The target was a thioredoxin family protein from Chitinophagaceae, possibly a single domain of it, and the starting design was a helical minibinder of 79 residues.

Target sequence: MRYLLVTLFIGISVLSAKAQQYEVVKDRTGKNLLKGFVTDSILRADTINYKWFGEHQAAYTPPETVVKAFADTKDNVSILIFFGTWCADSHYVIPRFYKILEQVGFDKNRLTVFALDRTKKDNAHFATNMNIAHVPTIIILKDGKELGRVVEYGPSGKFDEELATILKKAM

Starting design: MTIKEAKEKVKEALEDFVKSPKGSVKNSDNLYQALLLLFIVAKANGMPHEKAAEKLSKFMPDEVDEDMVKIFKEVLEEI

The binder's second helix laid L36 against target F114, F126 and M130, and brought K43 to target N109, L111 and T112. On its third helix, A53 met target Q21 and F37. The following loop reached target H125, while binder M1 rested on target D143 and G144. All structures here were modeled, and every effect on binding is a prediction drawn from them, not a measurement.

## Mutant 1: F39A

The first mutation was F to A at position 39, in helix 2, where the ring had no consistent contact with the target. It was disfavored by the calculation, and the starting design remained the reference. The mutant could not be placed reliably. The ring may have supported the binder's own fold.

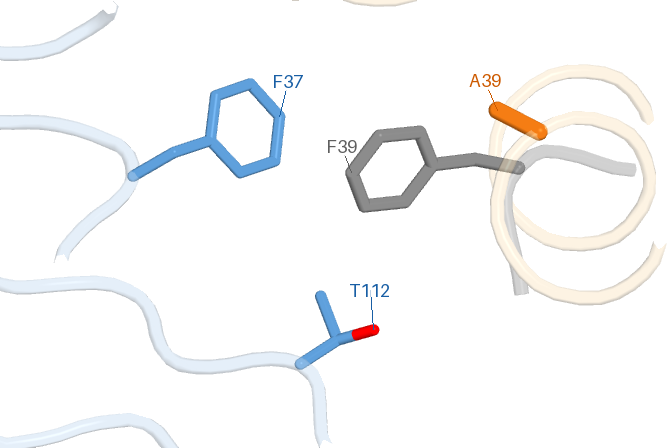
F39A laid onto the earlier pose near target F37 and T112, with the old side chain gray, the new one orange and target residues blue. The close-ups each come from a single predicted structure, whose polar contacts are dashed; some don't hold up in repeat predictions, and the text doesn't count them.

## Mutant 2: Q33K and M60E

Q to K at position 33 accompanied M to E at position 60. Q33 had grazed target N129 and M130, while M60, in a loop, had no lasting partner. Computed binding went up, making this the reference.

K33 only brushed target N129, and E60 lay near the like charge of target E23, so neither explained the gain. Elsewhere, binder Y32, E54 and S57 gained contacts with target A124, Q20 and Q21, respectively. Neither mutation could be credited alone.

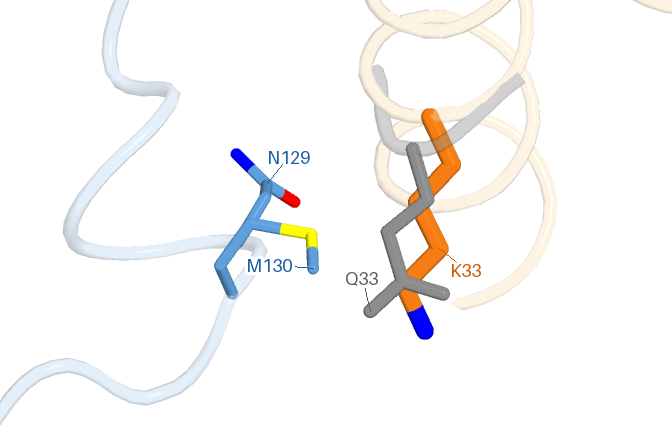
Q33K beside target N129 and M130.

## Mutant 3: L36N and E54M

L to N at position 36 was paired with E to M at position 54. The leucine had rested on target F114, F126 and M130, and the glutamate on target Q20. Computed binding fell sharply, and no dependable pose emerged. A polar amide probably suited the hydrophobic patch poorly, though M54 may have contributed.

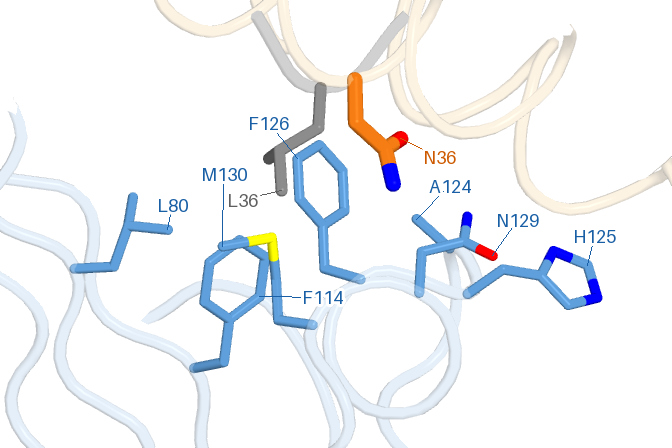
L36N with target residues including L80, F114, F126 and M130.

## Mutant 4: D29K

D to K at position 29 replaced a helix 2 residue that lightly touched target N129. The calculation favored it, and it became the reference. K29 lay against target N129 and hydrogen-bonded to N131, while binder K33 settled on target M130. Lysine's length likely let it reach a partner that aspartate could not.

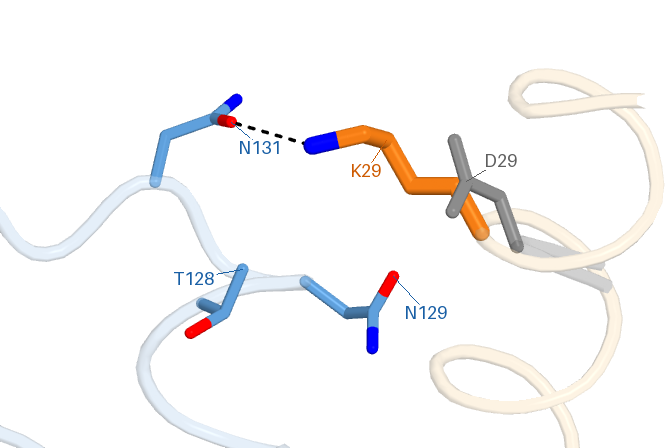
D29K beside target T128, N129 and N131.

## Mutant 5: L35E

Binder L35 made only glancing contact with target F126. Changing L to E at position 35 was predicted to diminish binding greatly, and the binder's placement became uncertain. A carboxylate was probably costly so near an aromatic surface, where it could lose water without gaining a partner.

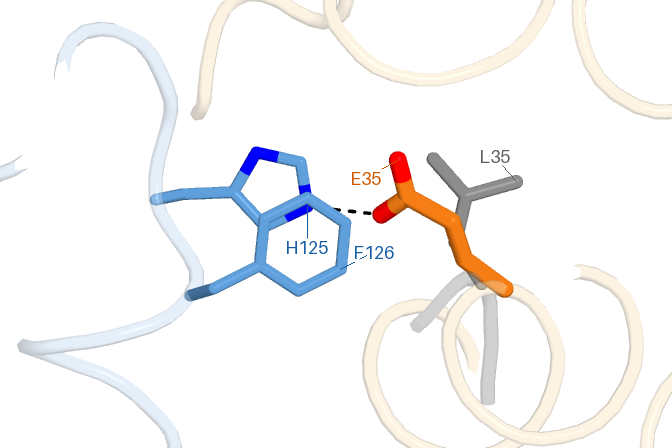
L35E near target H125 and F126.

## Mutant 6: K43W and E60L

This mutant combined K to W at position 43 with E to L at position 60. K43 had touched target N109 and hydrogen-bonded to the L111 backbone, and E60 had leaned on target N123. The pair was strongly disfavored by the calculation and gave no trustworthy pose. Losing the lysine's bond or crowding its site could have been responsible, as could the loop mutation.

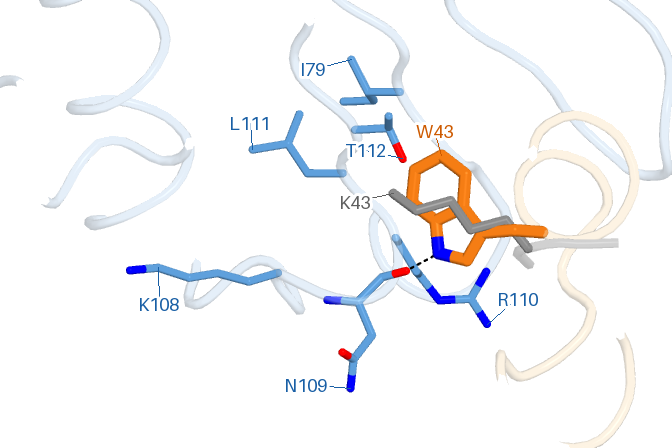
K43W beside target residues including N109, L111 and T112.

## Mutant 7: L36G

L to G at position 36 removed the side chain lying on target F114, F126 and M130. Computed binding dropped steeply. Glycine scarcely reached target F126, the binder shifted, and its K29 and K33 lost their holds on target N131 and M130. The leucine apparently anchored this stretch, and glycine may also have loosened the helix.

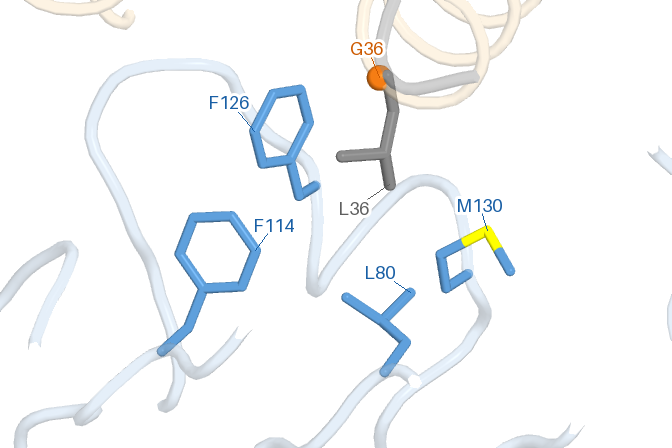
L36G facing target L80, F114, F126 and M130.

## Mutant 8: S57K

S to K at position 57 altered a helix 3 residue that touched target Q21, hydrogen-bonded to its backbone, and bonded through its own backbone to target N123. The mutation was predicted to boost binding greatly and was carried into the new reference.

K57 still lay on target Q21, but without those bonds. Binder L35 now pressed on target F126, L36 reached L80, and I40 met T112, although binder F39 and K43 lost some packing. The benefit may have come from a better seating of helix 2, since the lysine's own contacts did not account for it.

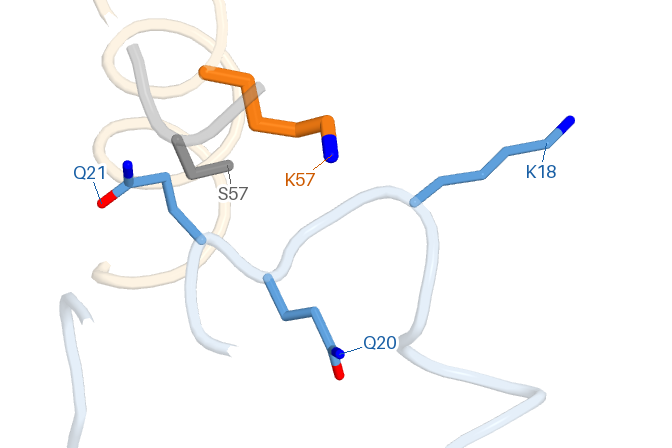
S57K near target K18, Q20 and Q21, with the old binder laid onto the new pose.

## Mutant 9: L36F

L to F at position 36 enlarged the residue now nestled among target L80, F114, F126 and M130. The calculation strongly disfavored it. The ring kept the other partners but missed target F114, and binder Y32 and L35 came off target F126. The patch seemed to need leucine's shape as well as its hydrophobicity.

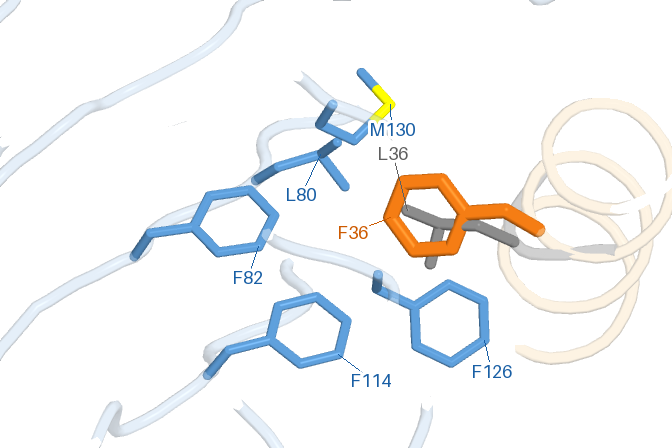
L36F among target L80, F82, F114, F126 and M130.

## Mutant 10: A53V

Binder A53 sat against target Q20 and F37. With A to V at position 53, computed binding went far down. Valine touched target Q21 and F37, while distant contacts rearranged, binder L37 leaving target G144. The branched side chain was probably too bulky for this close approach, and it is also less suited to a helix.

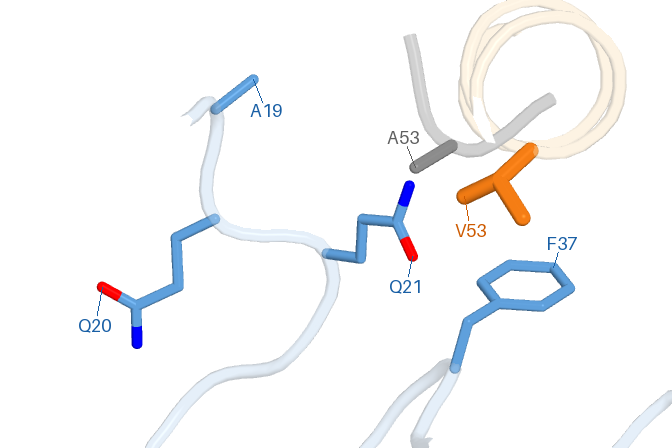
A53V beside target A19, Q20, Q21 and F37.

## Mutant 11: K29D

K to D at position 29 restored the original residue in place of the lysine that touched target N129 and bonded to N131. This was predicted to diminish binding. Aspartate kept the packing but not the bond, and binder K33 left target M130, consistent with the earlier inference about reach.

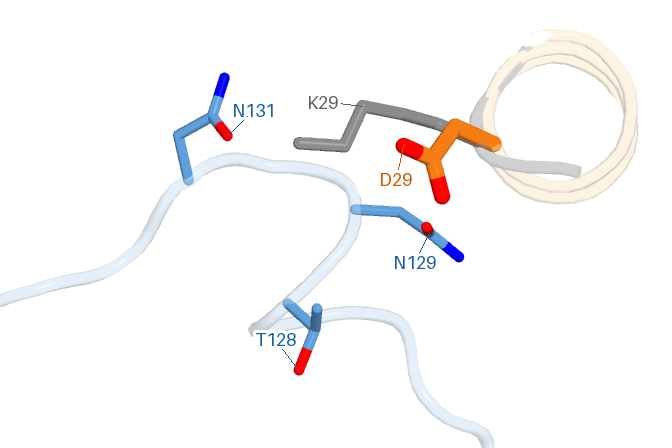
K29D beside target T128, N129 and N131.

## Mutant 12: K29F

K to F at position 29 put a ring in place of that same lysine, the partner of target N129 and N131. Computed binding declined markedly. F29 packed against target N129 but could not hydrogen-bond to N131, suggesting that size could not replace a polar tip. The contacts did not explain why it fared worse than aspartate.

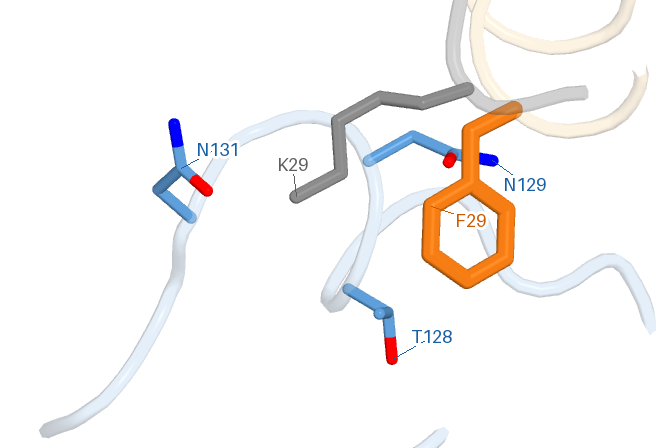
K29F beside target T128, N129 and N131.

## Mutant 13: Y32W and K57I

Y to W at position 32 came with K to I at position 57. Y32 had covered target H125, F126 and N129, and K57 had rested on target Q21. The calculation disfavored the combination.

W32 added target A124 and I57 kept Q21, but binder F59 and E60 lost hydrogen bonds to target H125 and Q21, respectively. Either mutation might have unsettled the end of helix 3 and its loop, outweighing the extra packing.

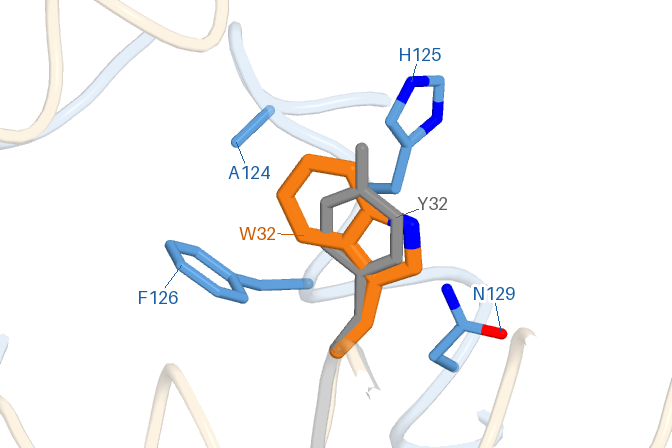
Y32W against target A124, H125, F126 and N129.

## Mutant 14: F59V

F to V at position 59 changed a helix 3 residue whose backbone hydrogen-bonded to target H125. A large loss of binding was predicted. That bond survived, but binder L35 and L36 lost target F126 and L80, respectively. The ring may have braced the binder's helices from within.

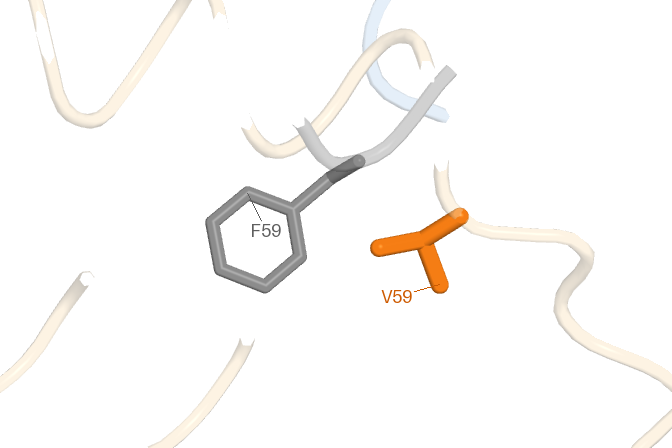
F59V, with the old binder laid onto the new pose and no target residue close enough to draw.

## Mutant 15: L36M and L37Q

L to M at position 36 was joined by L to Q at position 37. L36 had contacted target L80, F114, F126 and M130, and L37 had lain on target G144. Computed binding went down substantially.

The binder shifted, and M36 missed target M130. Q37 gained a hydrogen bond to the target's G144 backbone, but binder M1 lost target D143 and G144. The new bond apparently could not repay the disturbed packing, though the two mutations' effects could not be separated.

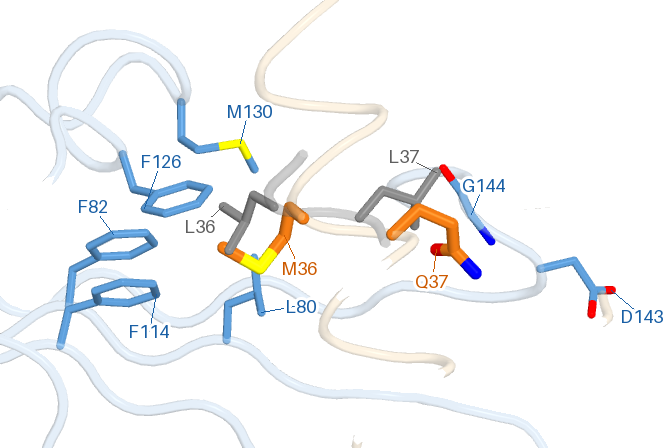
L36M and L37Q with target residues including L80, F114, F126, M130 and G144.

## What the target asked of a binder

The best design was mutant 8, carrying D29K, Q33K, S57K and M60E. Its interface was modeled with confidence, and its predicted binding far exceeded that of the start.

Final design: MTIKEAKEKVKEALEDFVKSPKGSVKNSKNLYKALLLLFIVAKANGMPHEKAAEKLKKFEPDEVDEDMVKIFKEVLEEI

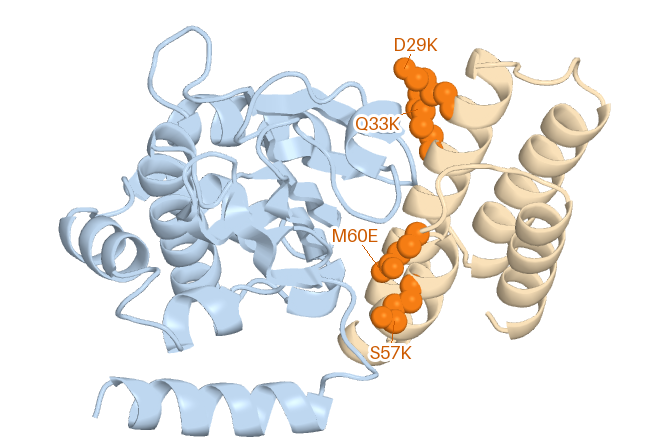
The final complex, with the target pale blue, the binder pale orange and side chains that differ from the start as orange spheres.

The predictions favored a hydrophobic center, with binder L36 fitted to target L80, F114, F126 and M130, and binder L35 and Y32 alongside on target F126. Around it they favored lysine at binder position 29 to reach target N131, lysine at 57 against target Q21, and a small alanine at 53 against target F37. Binder K43, bonding to the target's L111 backbone, and E60, bonding to target Q21, also appeared worth keeping, though neither was tested alone.

The predictions argued against removing or enlarging the side chain at binder position 36, a negative charge at 35, a branched residue at 53, and aspartate or phenylalanine at 29. They also favored keeping the rings of binder F39 and F59, which seemed to matter even without steady side-chain contact with the target.